# Reshaping a nanobody against an MSP domain-containing protein

The target was an MSP domain-containing protein from a Chloroflexota bacterium, possibly a single domain of it.

Target sequence: MSAPRLDIEPLGVAKRDGEGWRTTWRIANAEPDAVRVVGAVAPHSQFRGEVSVDREIRAKSSTQLSLVVRTDGVAGGEIENAFVILVVQHGVDRWRILARLRVPLDADARPRPRVEAVTAQRVGFSGEL

Starting nanobody: QVQLQESGGGLVQAGGSLRLSCTASGRTISTYNMGWFRQAPGKDREFVAAIYAPADYRDNAGSVKGRFTISRDNAKNTVYLQMNSLKPEDTAVYYCAATGSLRVSEPESIDYWGQGTQVTVSS

Predicted starting complex, target first:
Amino acid sequence: MSAPRLDIEPLGVAKRDGEGWRTTWRIANAEPDAVRVVGAVAPHSQFRGEVSVDREIRAKSSTQLSLVVRTDGVAGGEIENAFVILVVQHGVDRWRILARLRVPLDADARPRPRVEAVTAQRVGFSGEL
Amino acid sequence: QVQLQESGGGLVQAGGSLRLSCTASGRTISTYNMGWFRQAPGKDREFVAAIYAPADYRDNAGSVKGRFTISRDNAKNTVYLQMNSLKPEDTAVYYCAATGSLRVSEPESIDYWGQGTQVTVSS
């Protein structure tokens, strides 16, 4: 089974939320059938967050998802190779959809993420024999 | 089972450089996310750098960004940490780490740890 085709893009400007920043993401489903998003993870040490959800995106439709991230960087700097990774159920298979990011920080050290590439991995194996 | 062995630690003057190596046995590391952590006396083990399989994207802790570079040679089953512009506060035992998890920067997510190699940076 091939990877589900999802597009991921940031929406709007991140808003301060406690010790982090609330980011909003548009997720577009290009598949002819529904796809279920069960979570999003930002694992980079300088752009880090996690949320669990249960959200169906109908065929050829989109949704929005909020993710609070903690950042570590200086105003005017940039975080490279950050990610937002969607955990997605498509049929019987679970997938990671990886949006690789470049994240400039503005004068208030607010993250301004930009998607550089979207790739997919099938979930289920840690590389252990 | 993966076994990790670090080497390349030692005593170096501030401003100097060292290259740490971590050789894996038991399995190829090509599908693992690999990282380096360090632990100074009296402190918790802290994240230093990670390299993600298979595309080798890198994540560096802010305190070492621009000075340390993680890399991998899958043919030699080895991960490296190039440490430049060393400071006394870089003094620590450095540990190699391997995990299938995307959360390489979290010690709780690490599947395999090396034994550690001492790095001492004199002023």

The site spanned a loop (Pro43 to Gln46) and strands bearing hydrophobic Phe83 and Ile85 alongside charged Arg48 and Glu50. The nanobody met it with CDR2, CDR3 and a few framework residues. Numbering is sequential along each chain, without an antibody scheme.

All structures and binding effects here are computed estimates, awaiting experimental confirmation. Each variant was built from and compared with the parent sequence, meaning the best design so far. Swaps always refer to the binder.

## 1. Positions 100 and 106

The first variant changed glycine 100 to aspartate and glutamate 106 to serine, both in CDR3. Gly100 had no steady contact, and Glu106 grazed target Arg48.

Carrying these swaps, the binder was predicted to interact about as strongly as the parent sequence, which was kept. Asp100 brushed target Arg96 and Ser126, and Ser106 hydrogen-bonded to target Arg48, apparently with little net effect.

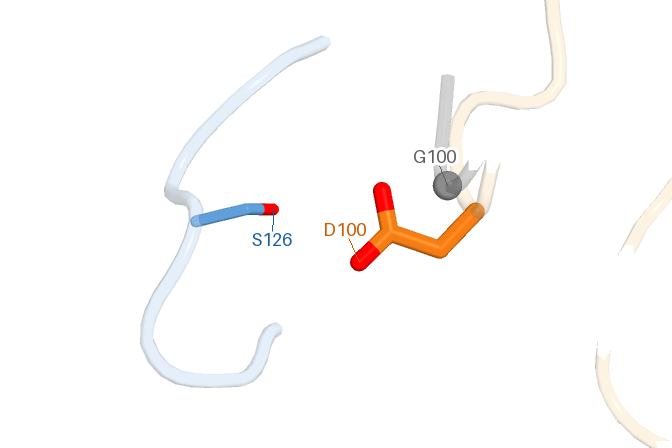
Glycine 100 to aspartate near target Ser126, with the old side chain gray, the new one orange and target residues blue. These views use one predicted model apiece and draw its polar contacts as dashes; the text counts only contacts that most of the models share.

## 2. Position 57

In CDR2, tyrosine 57 was changed to isoleucine. The tyrosine lay against target Asn81, Phe83 and Arg100, and hydrogen-bonded to that arginine.

The predicted effect was unfavorable, and the swap was dropped. No reliable pose emerged. Isoleucine lacks both ring and hydroxyl, which may have been costly in these surroundings.

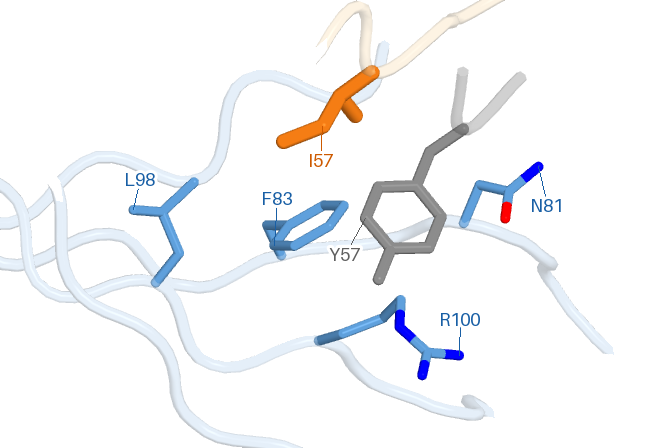
Tyrosine 57 to isoleucine, with target Asn81, Phe83, Leu98 and Arg100.

## 3. Position 54

Proline 54, a CDR2 residue that only skimmed target Gln121, was changed to isoleucine.

With this swap in place, the model suggested better binding, and the variant became the parent sequence. Ile54 packed against target Leu98, while binder Ser105 gained a hydrogen bond to target Arg48. The branched side chain probably reached hydrophobic surface that proline's compact ring missed.

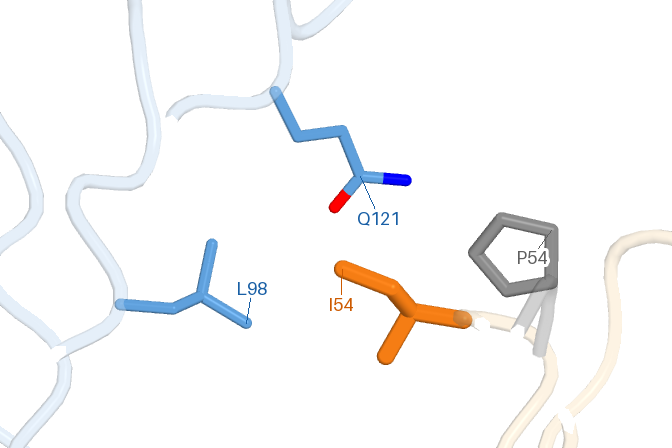
Proline 54 to isoleucine, with target Leu98 and Gln121 and the old binder laid onto the new pose.

## 4. Positions 52, 57, 102 and 105

This variant combined tyrosine 52 to phenylalanine, tyrosine 57 to isoleucine, leucine 102 to phenylalanine and serine 105 to aspartate. On the target, Tyr52 contacted Pro43, and Tyr57 contacted Phe83 and Arg100. In CDR3, Leu102 nestled among target Pro43, Ile85, Arg96 and Leu129, while Ser105 touched target Ser45 and hydrogen-bonded to Arg48.

The set was predicted to impair binding severely and was discarded. The binder could not be placed confidently, and no single swap could be blamed.

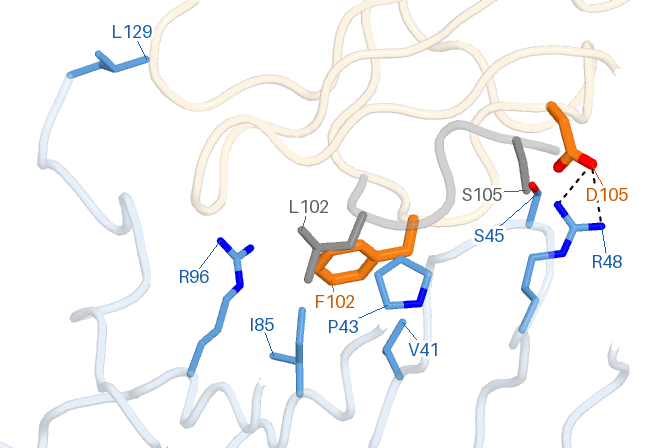
Leucine 102 to phenylalanine and serine 105 to aspartate, with target residues including Pro43, Ser45, Arg48 and Ile85.

## 5. Position 109

Serine 109, in CDR3 and without steady target contact, was changed to arginine.

Once the arginine was in the sequence, expected affinity was higher, so it was carried forward. It made no steady contact either. Binder Arg103 gained packing against target Val41, while binder Glu106 lost packing and a salt bridge with target Arg48. These contacts did not clearly explain the gain.

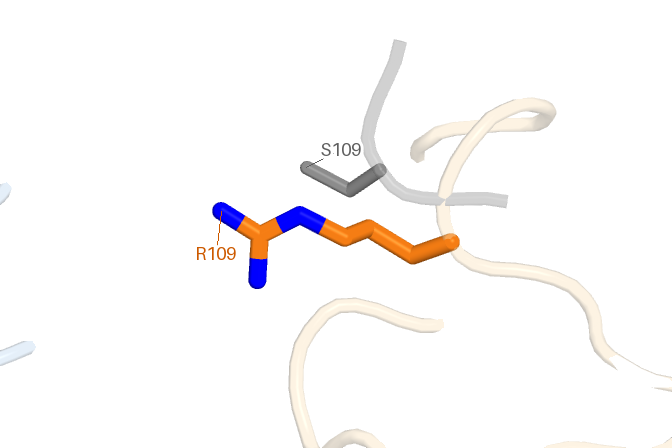
Serine 109 to arginine, with no target residue close enough to draw.

## 6. Positions 59 and 103

Aspartate 59 to arginine was paired with arginine 103 to serine. Asp59, in CDR2, rested against target His44 and Ser45, hydrogen-bonding to the serine's side chain and backbone. Arg103, in CDR3, touched target Val41 and formed a salt bridge with Glu50.

Predicted affinity fell sharply, and neither swap was kept. The model found no trustworthy pose. Arginine could not replace aspartate as a compact hydrogen-bond acceptor, and serine offered little packing surface, so either might have contributed.

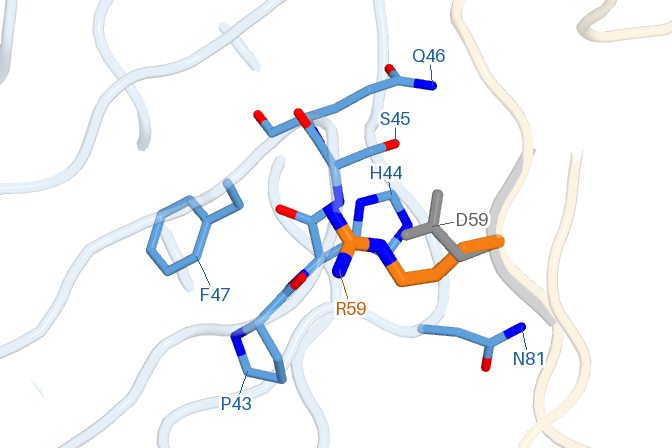
Aspartate 59 to arginine, laid onto the earlier design's pose, with target Pro43 through Phe47 and Asn81.

## 7. Positions 30, 57, 58 and 59

The swaps were serine 30 to glutamate, tyrosine 57 to aspartate, arginine 58 to glutamate and aspartate 59 to glycine. Ser30, in CDR1, had no steady contact, and Arg58 brushed target His44, Glu80 and Asn81. Tyr57 and Asp59 held the target's Phe83 patch and His44–Ser45 loop, respectively.

Carrying all four, the binder formed a far weaker predicted interaction, and the parent sequence stood. Its placement was uncertain. Putting charge beside target Phe83 and removing the loop-binding carboxylate were both plausible costs.

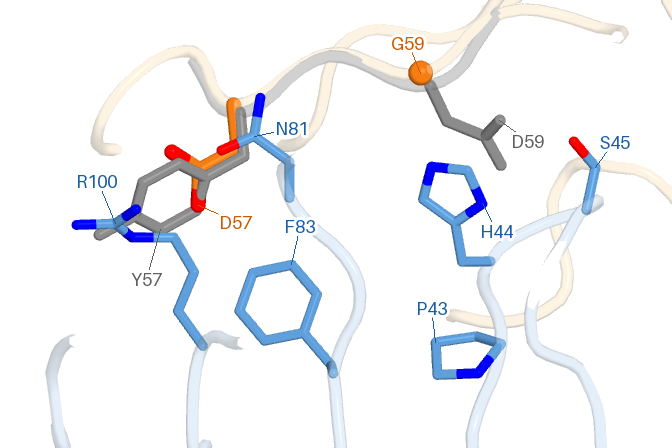
Tyrosine 57 to aspartate and aspartate 59 to glycine, laid onto the earlier design's pose, with target residues including His44, Ser45 and Phe83.

## 8. Positions 27, 54, 103 and 106

This variant changed arginine 27 to valine, isoleucine 54 to serine, arginine 103 to histidine and glutamate 106 to glutamine. On the target, CDR1's Arg27 grazed Leu129, Ile54 packed against Leu98, Arg103 engaged Val41 and Glu50, and Glu106 skimmed Arg48.

The computed effect was unfavorable, and the set was dropped. Val27 had no steady contact, while Ser54 and Gln106 merely brushed target Gln121 and Arg48. His103 touched and hydrogen-bonded to target Glu50 but missed Val41. Reduced hydrophobic packing may have mattered, though contacts elsewhere also disappeared.

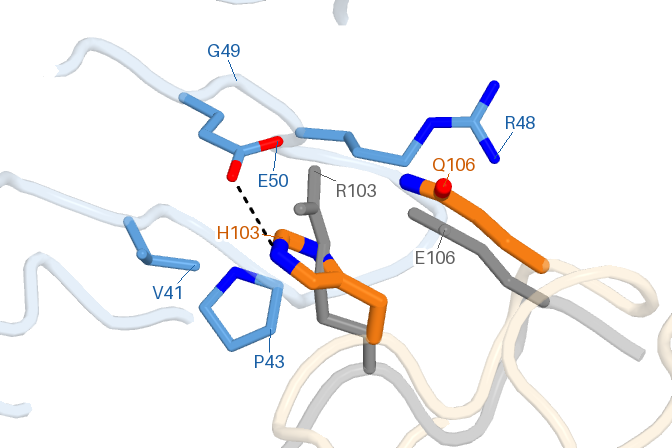
Arginine 103 to histidine and glutamate 106 to glutamine, with target residues including Val41, Arg48 and Glu50.

## 9. Position 57

Tyrosine 57 to isoleucine was tried alone again, now alongside Ile54 and Arg109. The tyrosine still contacted target Asn81, Phe83 and Arg100.

With this swap in place, the binder was expected to bind worse, so tyrosine stayed. Ile57 kept target Asn81 and Phe83 but lost Arg100, and binder Tyr52, Arg103 and Ser105 each lost a packing contact. Apparently nothing in this background compensated.

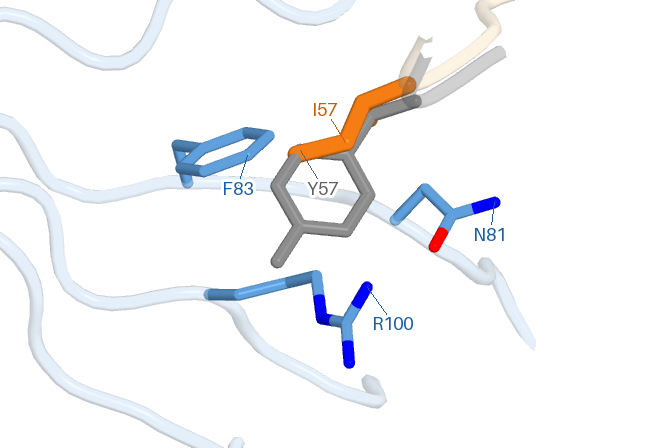
Tyrosine 57 to isoleucine, with target Asn81, Phe83 and Arg100.

## 10. Positions 28 and 57

Threonine 28 to alanine accompanied tyrosine 57 to methionine. Thr28, in CDR1, had no steady contact, while Tyr57 spanned target Asn81, Phe83 and Arg100.

The pair was predicted to impair binding and was set aside. Ala28 stayed clear of the target. Met57 packed against target Pro43 and Phe83, but the hydrogen bond to target Arg100 was gone, a likely cost when packing elsewhere also thinned.

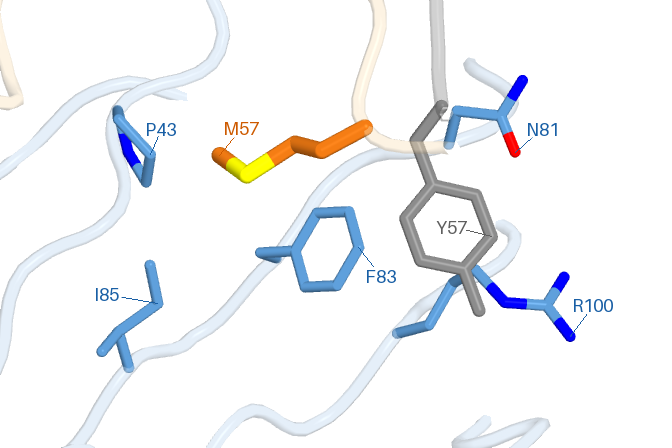
Tyrosine 57 to methionine, with target Pro43, Asn81, Phe83, Ile85 and Arg100.

## 11. Position 55

Alanine 55, a CDR2 residue without steady target contact, was changed to proline.

Once proline was present, modelled affinity was much lower, and the parent sequence was retained. Pro55 packed against target Leu98, but binder Tyr57 lost target Arg100 and binder Tyr52 lost target Phe83. Proline restricts the backbone and may have displaced these neighboring tyrosines.

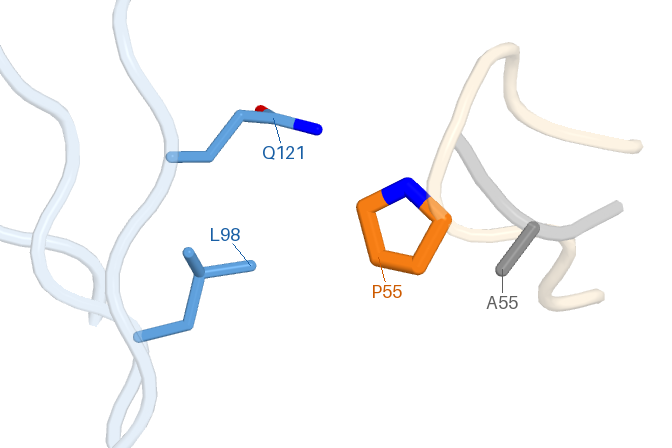
Alanine 55 to proline, with target Leu98 and Gln121 and the old binder laid onto the new pose.

## 12. Position 52

Tyrosine 52, which lay in CDR2 against target Phe83, was changed to leucine.

Predicted affinity went down, and the swap was not kept. Leu52 made no steady contact, and binder Tyr57 shifted from target Asn81 and Arg100 toward His44. In this background, the ring at 52 may have helped position its neighbor.

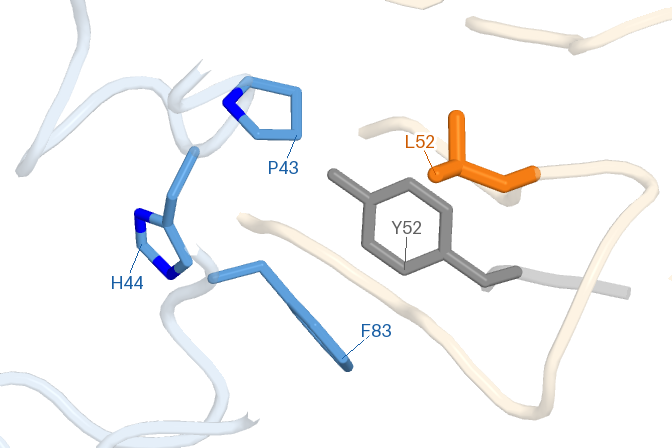
Tyrosine 52 to leucine, with target Pro43, His44 and Phe83.

## 13. Positions 52, 59, 102 and 105

The swaps were tyrosine 52 to asparagine, aspartate 59 to serine, leucine 102 to isoleucine and serine 105 to alanine. On the target, Tyr52 touched Phe83, Asp59 held His44 and Ser45, Leu102 met Pro43, Ile85 and Arg96, and Ser105 bridged Ser45 and Arg48.

Carrying these, the binder had a much weaker computed interaction, and the variant was discarded. No dependable pose was found. Disturbing packing and hydrogen bonds together may have left too little to anchor it.

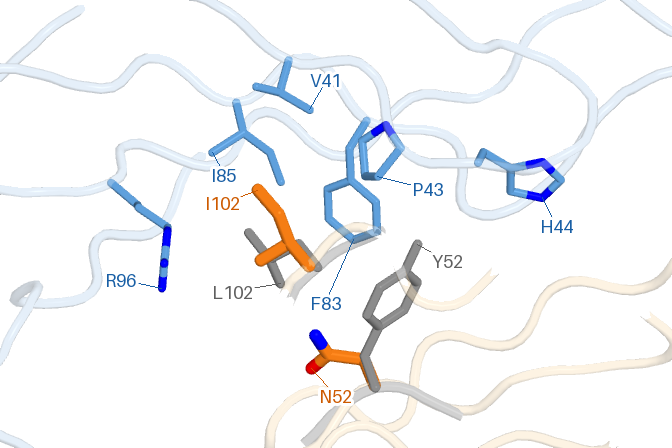
Leucine 102 to isoleucine and tyrosine 52 to asparagine, laid onto the earlier design's pose, with target residues including Pro43, Phe83 and Ile85.

## 14. Positions 57 and 103

Tyrosine 57 to isoleucine was combined with arginine 103 to tryptophan. Tyr57 contacted target Asn81, Phe83 and Arg100, while Arg103 touched target Val41 and paired with Glu50.

The predicted effect was favorable, making this the new parent sequence. Trp103 spread across target Val41, Ala42, Pro43, Arg48 and Glu50, and Ile57 met target Asn81, Phe83 and Leu98. Binder Tyr52 hydrogen-bonded to the target's Pro43 backbone, and binder Glu106 regained its salt bridge with target Arg48.

Since Ile57 alone had fared worse on the same parent, tryptophan made the difference. Its broad ring probably supplied packing that outweighed the lost salt bridge to Glu50.

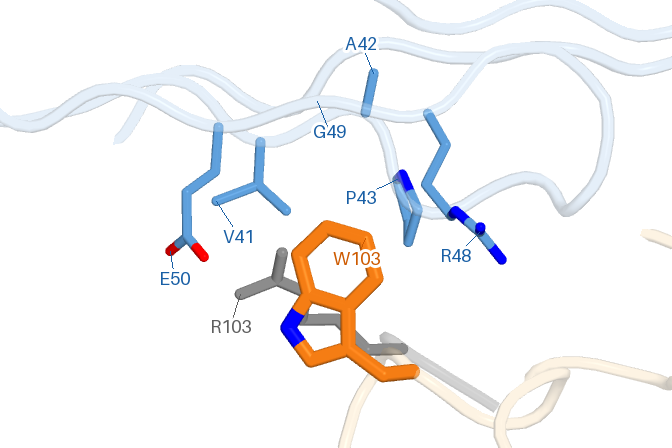
Arginine 103 to tryptophan, with target Val41, Ala42, Pro43, Arg48, Gly49 and Glu50.

## 15. Position 103

Tryptophan 103, covering target Val41 to Pro43, Arg48 and Glu50, was changed to lysine.

With lysine in place, the model pointed to far worse binding, so tryptophan stayed. The pose became unreliable. Although lysine could in principle pair with target Glu50, its slender chain probably covered the patch poorly.

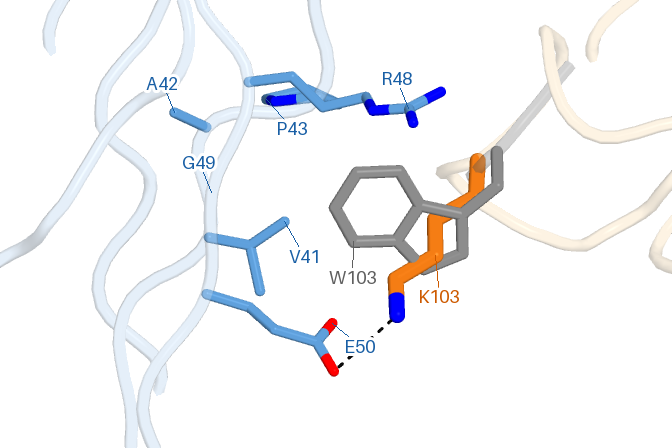
Tryptophan 103 to lysine, with target residues including Val41, Arg48 and Glu50.

## 16. Positions 52 and 105

This variant paired tyrosine 52 to phenylalanine with serine 105 to arginine. Tyr52 touched target Phe83 and hydrogen-bonded to the Pro43 backbone, while Ser105 hydrogen-bonded to target Arg48.

The pair was expected to impair binding greatly and was dropped. No convincing pose emerged. Phenylalanine lacked the hydroxyl, and arginine may have repelled target Arg48, but their effects were not separated.

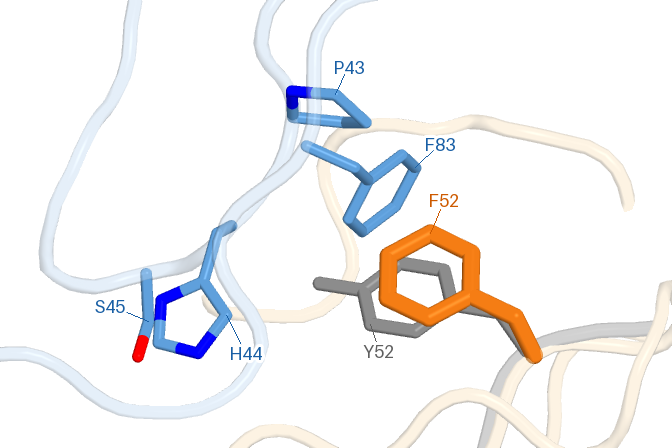
Tyrosine 52 to phenylalanine, laid onto the earlier design's pose, with target Pro43, His44, Ser45 and Phe83.

## 17. Positions 52, 55, 100 and 103

The swaps were tyrosine 52 to leucine, alanine 55 to proline, glycine 100 to arginine and tryptophan 103 to isoleucine. On the target, Tyr52 held Pro43 and Phe83, Ala55 grazed Leu98 and Arg100, and Trp103 covered the Val41 and Glu50 patch. Binder Gly100 had no steady contact.

Once all four were in, predicted affinity was higher, and they were kept. Leu52 packed against target Pro43, and Ile103 against target Val41, Arg48, Gly49 and Glu50. Binder Pro55 and Arg100 only brushed target Gln121 and Leu129. Binder Arg109 now formed a salt bridge with target Glu50, though binder Ile57 and Asp59 lost some contacts.

No swap could be credited individually. Leu52 and Pro55 had each fared poorly beside Tyr57, so the changed background may have accommodated them.

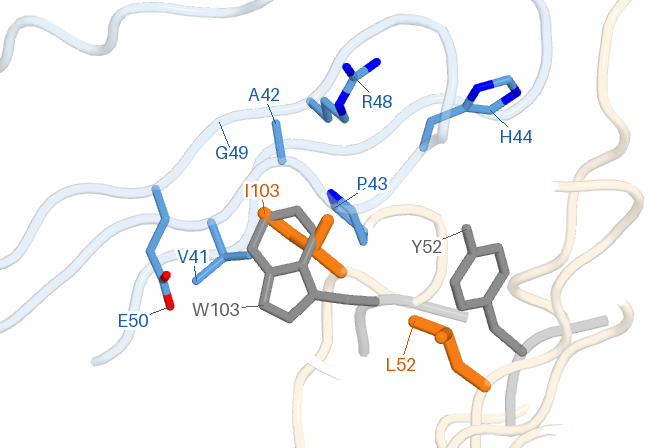
Tryptophan 103 to isoleucine and tyrosine 52 to leucine, with target residues including Val41, Pro43, Arg48 and Glu50.

## The best design and what the target favors

Variant 17 was the best overall, with a confidently modelled interface and far better predicted binding than the start. It carried the new residues Leu52, Ile54, Pro55, Ile57, Arg100, Ile103 and Arg109.

Final sequence: QVQLQESGGGLVQAGGSLRLSCTASGRTISTYNMGWFRQAPGKDREFVAAILAIPDIRDNAGSVKGRFTISRDNAKNTVYLQMNSLKPEDTAVYYCAATRSLIVSEPERIDYWGQGTQVTVSS

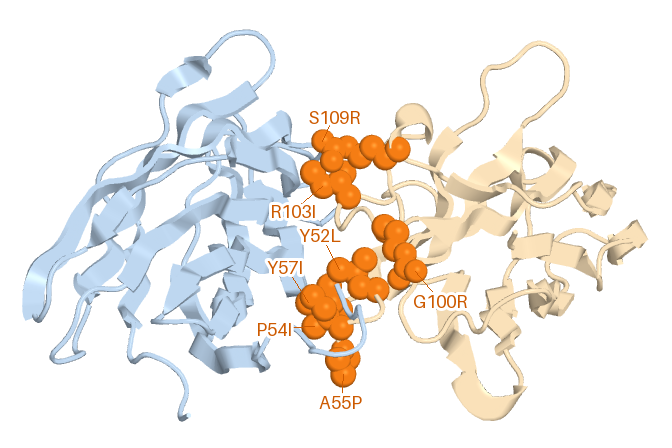
The final complex, with the target pale blue, the binder pale orange and side chains differing from the start as orange spheres.

The predictions favored a hydrophobic core with polar anchors. Binder position 103 did best with tryptophan or isoleucine over target Val41, Arg48 and Glu50, while binder Leu102 also ended against Val41. In CDR2, Leu52, Ile54 and Ile57 finished against target Pro43, Arg96 and Phe83, respectively. Position 57 otherwise preferred tyrosine, with isoleucine succeeding only once position 103 was hydrophobic.

Around this core, binder Asp59 hydrogen-bonded to target Ser45, against which binder Phe47 and Ser105 packed. Backbone hydrogen bonds linked binder Arg58 and Asn60 to target Asn81 and Gln46. Binder Glu106 and Arg109 complemented the charges of target Arg48 and Glu50.

The predictions argued against lysine at 103, and against introducing Leu52 or Pro55 alone beside Tyr57. They also favored preserving Asp59, Leu102 and Ser105: every variant replacing one lost a reliable pose, although always alongside other swaps.